# Fitting a nanobody to a bacterial methylesterase

The target is a protein-glutamate methylesterase from Bacillaceae, or possibly one domain of it. The binding site combines loops, which offer backbone hydrogen bonds and nonpolar side chains, with neighboring helices and strands.

Target sequence: MLNDLPGNLNAPILIVQHMPAGFTKSLASRLNGLSSLSVKEAEDGDILKNGTAYIAPGGFHLTAARSGRDLVIHLDESPPRNGHRPSVDVMFESVGEIKEIRKIAVIMTGMGADGRNGLVAMKKSGEVKAIAESKESSIVFGMPRAVIESGLADEVQNIERIAESILKYV

Starting nanobody: QVQLVETGGGLVQPGGSLKLSCAASGSFSIFDIMGWYRQAPGKQRELVATMSRDGRTQSEDSVKGRFTISRDNAKNTVYLQMNSLKPEDTAVYYCNAWVFRRIGGQYWGQGTQVTVSS

Here is the predicted structure of the unmutated complex.
Amino acid sequence: MLNDLPGNLNAPILIVQHMPAGFTKSLASRLNGLSSLSVKEAEDGDILKNGTAYIAPGGFHLTAARSGRDLVIHLDESPPRNGHRPSVDVMFESVGEIKEIRKIAVIMTGMGADGRNGLVAMKKSGEVKAIAESKESSIVFGMPRAVIESGLADEVQNIERIAESILKYV
Amino acid sequence: QVQLVETGGGLVQPGGSLKLSCAASGSFSIFDIMGWYRQAPGKQRELVATMSRDGRTQSEDSVKGRFTISRDNAKNTVYLQMNSLKPEDTAVYYCNAWVFRRIGGQYWGQGTQVTVSS
Repeated sequence: MLNDLPGNLNAPILIVQHMPAGFTKSLASRLNGLSSLSVKEAEDGDILKNGTAYIAPGGFHLTAARSGRDLVIHLDESPPRNGHRPSVDVMFESVGEIKEIRKIAVIMTGMGADGRNGLVAMKKSGEVKAIAESKESSIVFGMPRAVIESGLADEVQNIERIAESILKYV
Repeated sequence: QVQLVETGGGLVQPGGSLKLSCAASGSFSIFDIMGWYRQAPGKQRELVATMSRDGRTQSEDSVKGRFTISRDNAKNTVYLQMNSLKPEDTAVYYCNAWVFRRIGGQYWGQGTQVTVSS
């Protein structure tokens, strides 16, 4: 999926995976080497740039907010949400509060339902296009299933088609 | 398709030992992280121990010094040696592995029950 996006993508990407502390830097490095995008572990105060993907560090929640003309990442150690820090719900809720931007929410394979409630908040706050990974390509069809069964997905796609769907809305 | 299968769970008295095994259906060389999680009744699944591709290990504080993660690459098997078991260690134990080249590349076994009881 990430490897199929062009390096000149006209959007930043925020990524939450339910990964323990100490591993997200290695993940970012591996994906940065495989992708045309710049991929980094997020740092507190990062200004979002087109063509860059930001991976939430294990052990911290990642949020984004507008600061002047910029969108800025904040990291914090507030309590786990849904048993997770980082949590997709926390990130999605924060992005939902940012006005006058287009939003694409992608929910992929994962246990549980993290992301579903955040997507509800995003859709209540404004327009968002939601892409859920299919049962067929999911390793664990939990998080995408929660989104699909709640009627929140605008598209359901196998993993090999998700980049194409993202590009449609960018 | 990757499959992870745990064995070695069971009933043990406090202070006892168990060794869990997790066999992978394919080569371990594709995994960047392997580990063990556990889930006690009514609780969230929690990390127990991990091993990176280069062999570095981490354990949660509550099991440090008592549990040791190890692997046998020839058998595509990771182990969790559990010593000095306590009733609070009672849980379903899950094998887990990460493949970094895929976003969301986390694989789980079906779990094995460990019960520590008098």

Numbering is sequential along each chain and follows no antibody scheme. The site includes the target's Q17–F23 loop, the helix carrying S26, L27, R30 and L31, and loop residues M111 and I139.

Structures and effects on binding are all computational predictions, with nothing measured. Each variant is made from, and compared with, the best design so far, called the baseline. Replacements are always in the nanobody, whose binding loops are CDR1, CDR2 and CDR3.

## The nonpolar contacts and the helix

Problem: Binder I33 rests against target F23, and binder Y107 against target I139. What do I33L and Y107I do together?

Solution: They are predicted to destabilize the complex. L33 still meets target F23, but I107 only grazes target I139, and binder D32 loses its salt bridge to target R30. Isoleucine may lack the reach of the tyrosine ring, though neither replacement is tested alone.

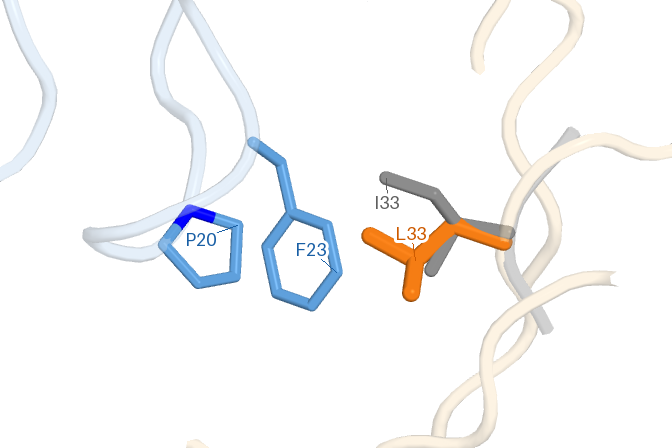
I33L beside target P20 and F23, with the old side chain gray, the new one orange and target residues blue. Here and below, any dashes link polar atoms that lie close in one sampled model; a bond that most other predictions lack is treated as absent in the text.

Problem: Binder I103 nestles among target I15, L31 and M108, while binder Y107 touches target I139. How do I103V and Y107F fare?

Solution: Strong destabilization is predicted. F107 keeps its contact, but V103 trades target L31 and M108 for target L2. The shorter valine may underfill this hydrophobic patch, and the missing tyrosine hydroxyl could also matter.

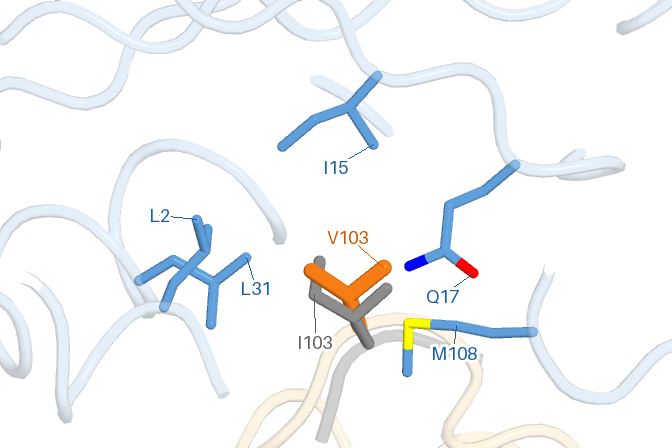
I103V among target L2, I15, L31 and M108.

Problem: Binder R53 sits near another positive charge, target R30, and binder Y107 leans on target I139. What follows from R53K with Y107P?

Solution: The pair is predicted to destabilize the complex severely, leaving no reliable binding orientation. Lysine retains the like charge, and proline may distort the CDR3 backbone while also removing an aromatic ring.

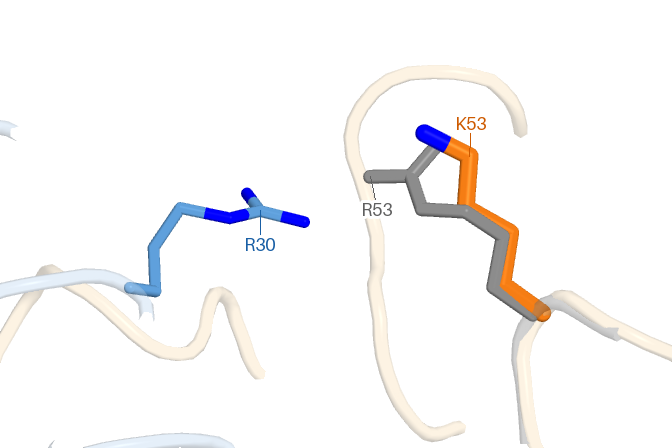
R53K near target R30, overlaid on the baseline pose.

## The Q17–F23 loop and its surroundings

Problem: Binder T57 has no consistent target contact, while binder W98 lies along target Q17, H18 and M19. What happens with T57I and W98Y?

Solution: This variant is predicted to stabilize the complex and becomes the baseline. I57 still lacks a steady partner. Y98 hydrogen-bonds to the backbone of target H18 and touches target M19 and P20. Binder R56 and Q58 gain hydrogen bonds to the target backbone at G22 and A21, respectively.

The salt bridges from binder D32 and R102 disappear, as does the like-charge pairing at binder R53. A better fit along the target loop may outweigh the lost bridges, but the credit cannot be divided between the replacements.

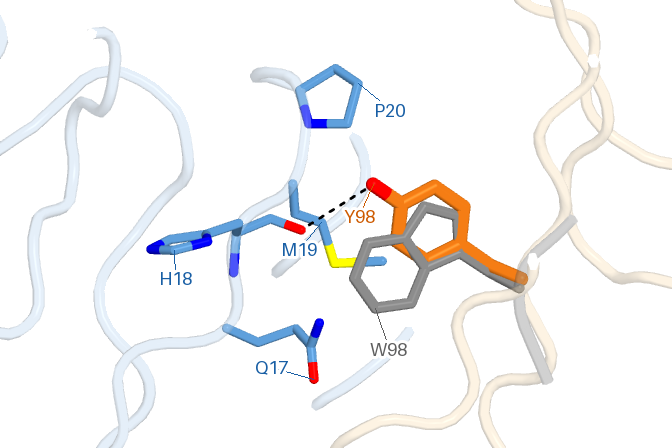
W98Y alongside target Q17, H18, M19 and P20.

Problem: Binder R56 bonds to the backbone of target G22, and the backbone of binder G104 bonds to target Q17. Where do R56L and G104A lead?

Solution: They are predicted to destabilize the complex greatly, and the nanobody's placement becomes uncertain. Leucine's side chain cannot hydrogen-bond, and alanine may crowd a turn suited to glycine.

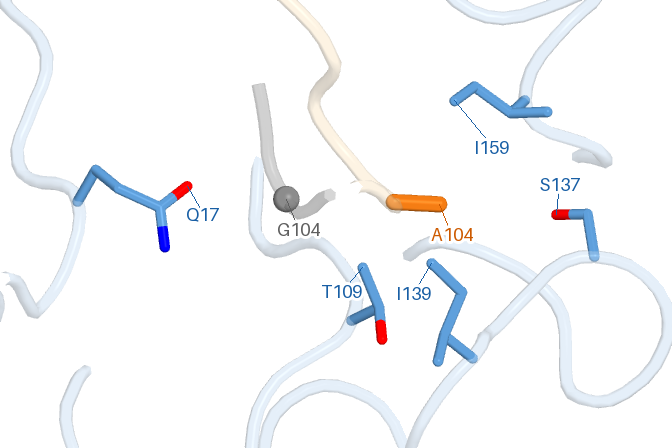
G104A near target Q17, T109 and I139, overlaid on the baseline pose.

Problem: Binder R102 now only brushes target residues such as E133 and I159, and binder Y107 contacts target I139. What is the effect of R102Y plus Y107T?

Solution: The prediction is a much less stable complex, with no trustworthy contacts to read. A rigid ring may not fit where flexible arginine does, and threonine probably covers less of target I139.

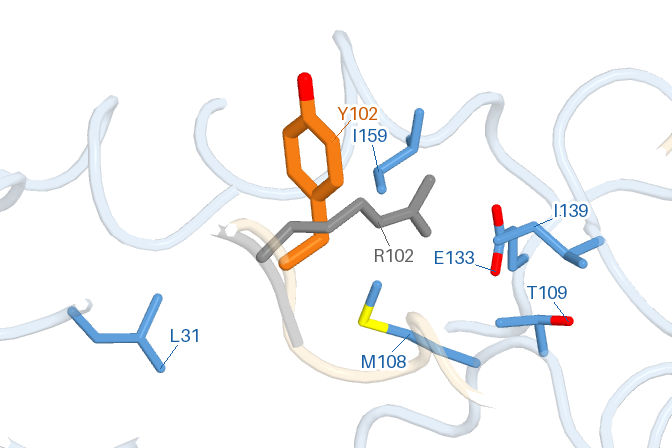
R102Y amid target L31, E133, I139 and I159.

Problem: Binder Q58 bonds to the backbone of target A21 and touches target F23; binder F100 sits against target M19, S26, L27 and R30. How does the complex respond to Q58P and F100R?

Solution: It is predicted to be sharply destabilized, and no clear pose emerges. Arginine would bring positive charge to a partly hydrophobic surface beside target R30, while proline could strain CDR2.

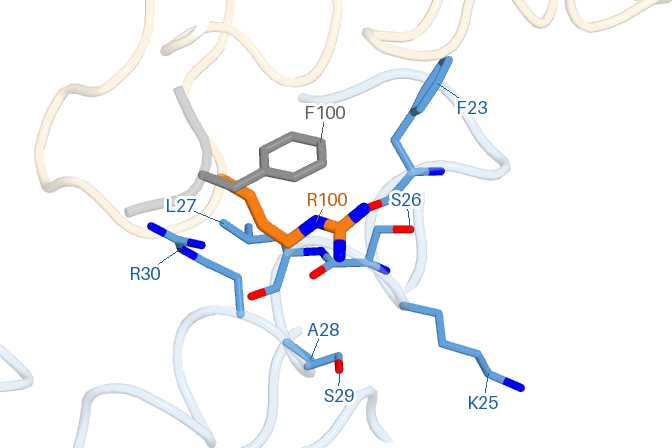
F100R by target S26, L27 and R30, overlaid on the baseline pose.

Problem: Binder Y98 engages target H18, M19 and P20, while binder G105 skims target Q17 and I139. What comes of Y98I and G105Y?

Solution: A large loss of stability is predicted, with the binding geometry unresolved. Tyrosine may be too bulky for the glycine's place, or isoleucine may suit the target loop's polar backbone poorly.

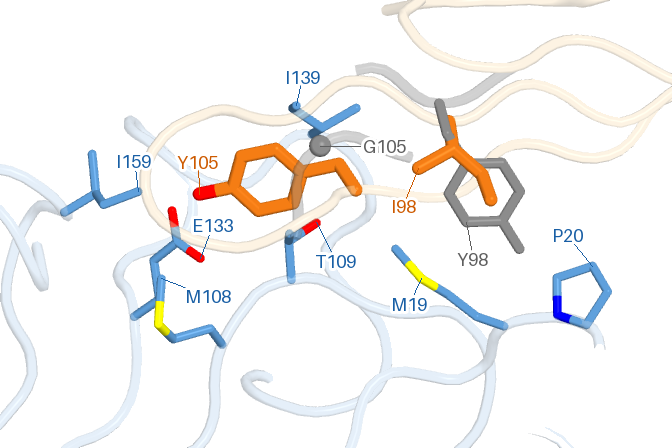
G105Y and Y98I with target M19, P20, M108 and I139.

Problem: Binder Q58 and Y98 hydrogen-bond to the target backbone at A21 and H18, respectively. What do Q58A and Y98T bring?

Solution: Together they are predicted to stabilize the complex, and both enter the baseline. The two hydrogen bonds vanish: A58 keeps only target F23, and T98 just brushes target Q17. However, binder Q106 now bonds to the backbone of target H18, binder R56 adds a bond to target S26, and binder Q44 meets target G83. Smaller side chains may let their neighbors settle closer.

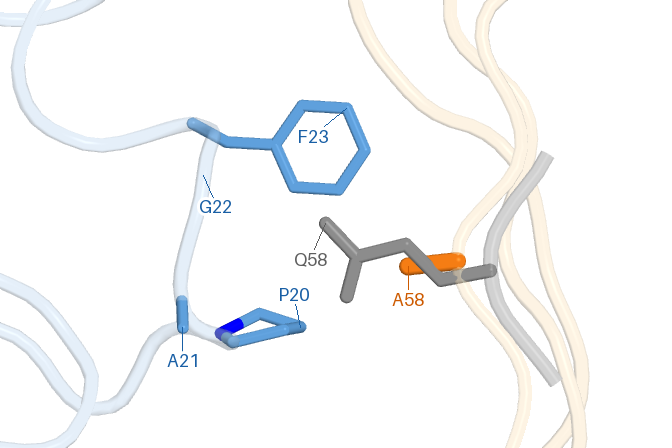
Q58A beside target P20, A21, G22 and F23.

## Around target F23 and along CDR3

Problem: Binder F100 lies against target M19 and the adjoining helix, and binder Y107 against target I139. What if the replacements are F100Y and Y107G?

Solution: The complex is predicted to lose much of its stability, and the pose is unreliable. The added hydroxyl might be buried without a partner, while glycine gives up side-chain packing and may loosen CDR3.

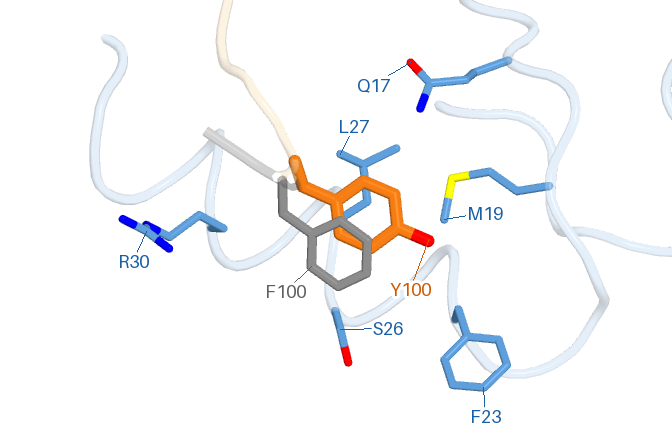
F100Y near target M19, S26, L27 and R30, overlaid on the baseline pose.

Problem: Binder S29 makes no lasting target contact, and binder I33 touches target F23. How do S29F and I33L play out?

Solution: They are predicted to stabilize the complex and are carried forward. F29 finds no steady partner and L33 stays on target F23, so the contacts do not explain the gain. I33L also appeared in the first variant, suggesting that its companion replacement or the surrounding baseline matters.

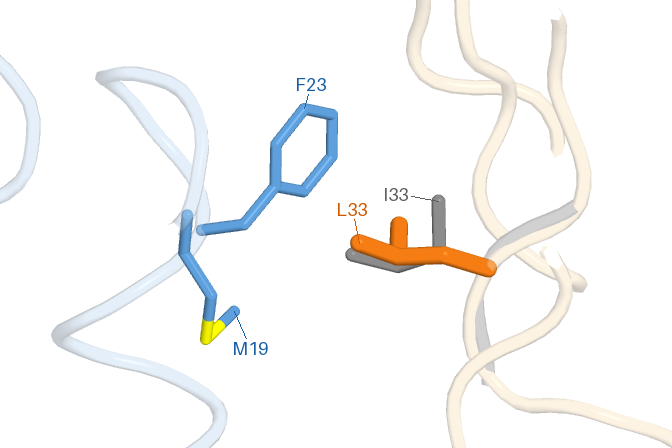
I33L next to target M19 and F23.

Problem: Binder R56 bonds to target G22 and S26 and rests on target F23; binder R101 lightly touches target N3, R30, L31 and L34. What results from R56F and R101P?

Solution: Marked destabilization is predicted, without a dependable pose. Phenylalanine cannot supply arginine's hydrogen bonds, and proline may bend CDR3 out of shape.

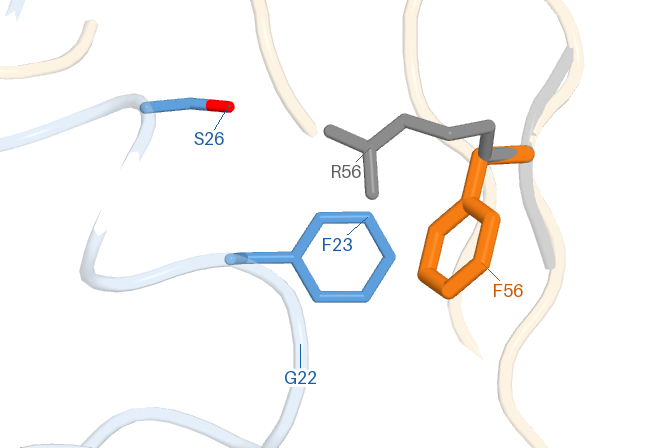
R56F by target G22, F23 and S26, overlaid on the baseline pose.

Problem: Binder L33 contacts target F23, and binder G105 grazes target I139. What about L33H with G105N?

Solution: This variant is predicted to destabilize the complex substantially, leaving its contacts uncertain. Polar histidine may be a poorer partner for target F23, and binder position 105 may need glycine's small size or flexibility.

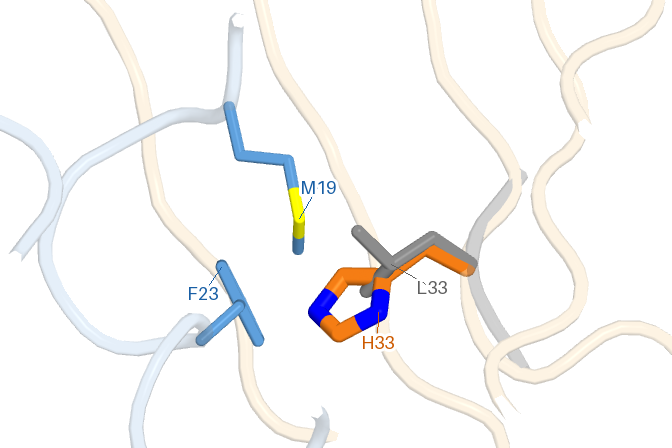
L33H near target M19 and F23, overlaid on the baseline pose.

Problem: Binder R56 reaches target G22, F23 and S26, while binder Q106 bonds to the backbone of target H18. How do R56T and Q106H compare with the baseline?

Solution: They are predicted to destabilize the complex heavily, and no convincing arrangement appears. Both new side chains can hydrogen-bond, but probably lack the reach or geometry for the same partners.

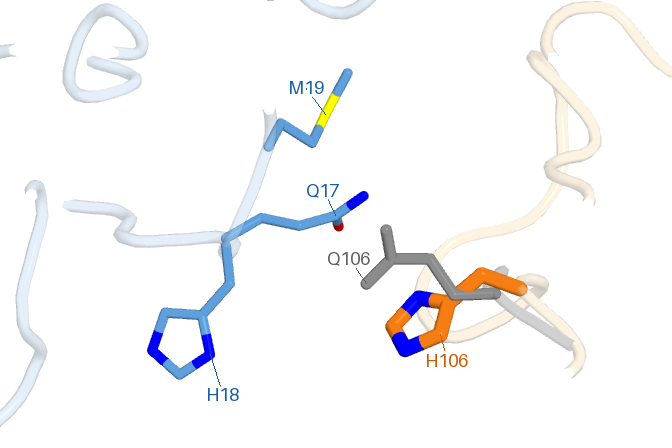
Q106H beside target Q17, H18 and M19, overlaid on the baseline pose.

Problem: Binder A58 touches target F23, and binder R102 loosely borders several target residues, including E133. What do A58L and R102D change?

Solution: The predicted destabilization is large, and the nanobody has no well-defined position. Aspartate may repel target E133, and leucine's branched side chain may crowd target F23.

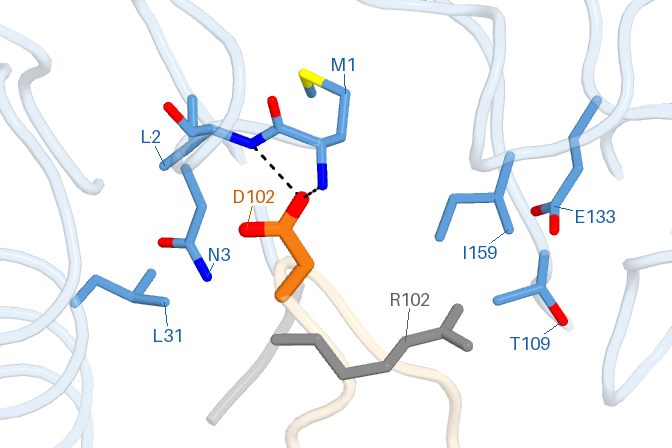
R102D among target L31, T109, E133 and I159.

## The whole interface

The best design carries S29F, I33L, T57I, Q58A and W98T. It is predicted to form a far more stable complex than the starting nanobody, and its interface is modelled with confidence.

Final nanobody: QVQLVETGGGLVQPGGSLKLSCAASGSFFIFDLMGWYRQAPGKQRELVATMSRDGRIASEDSVKGRFTISRDNAKNTVYLQMNSLKPEDTAVYYCNATVFRRIGGQYWGQGTQVTVSS

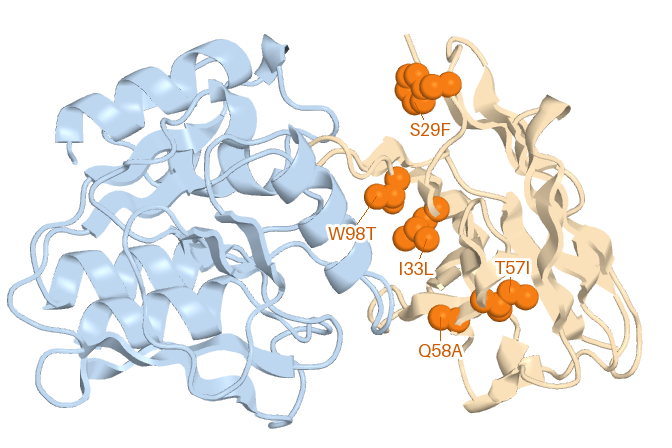
The final complex, with the target pale blue, the binder pale orange and side chains that differ from the start as orange spheres.

Because replacements come in pairs, lessons about single positions remain inferences. The predictions favor surrounding target F23 with small or aliphatic side chains, here binder L33, T50, S52 and A58. They also favor long hydrogen-bonding side chains along that loop: binder R56 for target G22 and S26, and binder Q106 for target H18. Binder position 98 need not be aromatic, at least alongside A58.

In CDR3, the favored designs keep hydrophobic F100 against the target helix, I103 against target I15 and L31, and aromatic Y107 on target I139. They retain glycine at 104, whose backbone bonds to target Q17, and at 105. The framework contributes too, with binder R45 and W108 on target M111 and binder L47 on target P20, though these positions are never varied.

The predictions argue against prolines in CDR2 or CDR3, enlarging those glycines, shrinking binder I103 or Y107, giving up binder R56's hydrogen bonds, and introducing like charges beside target R30 or E133.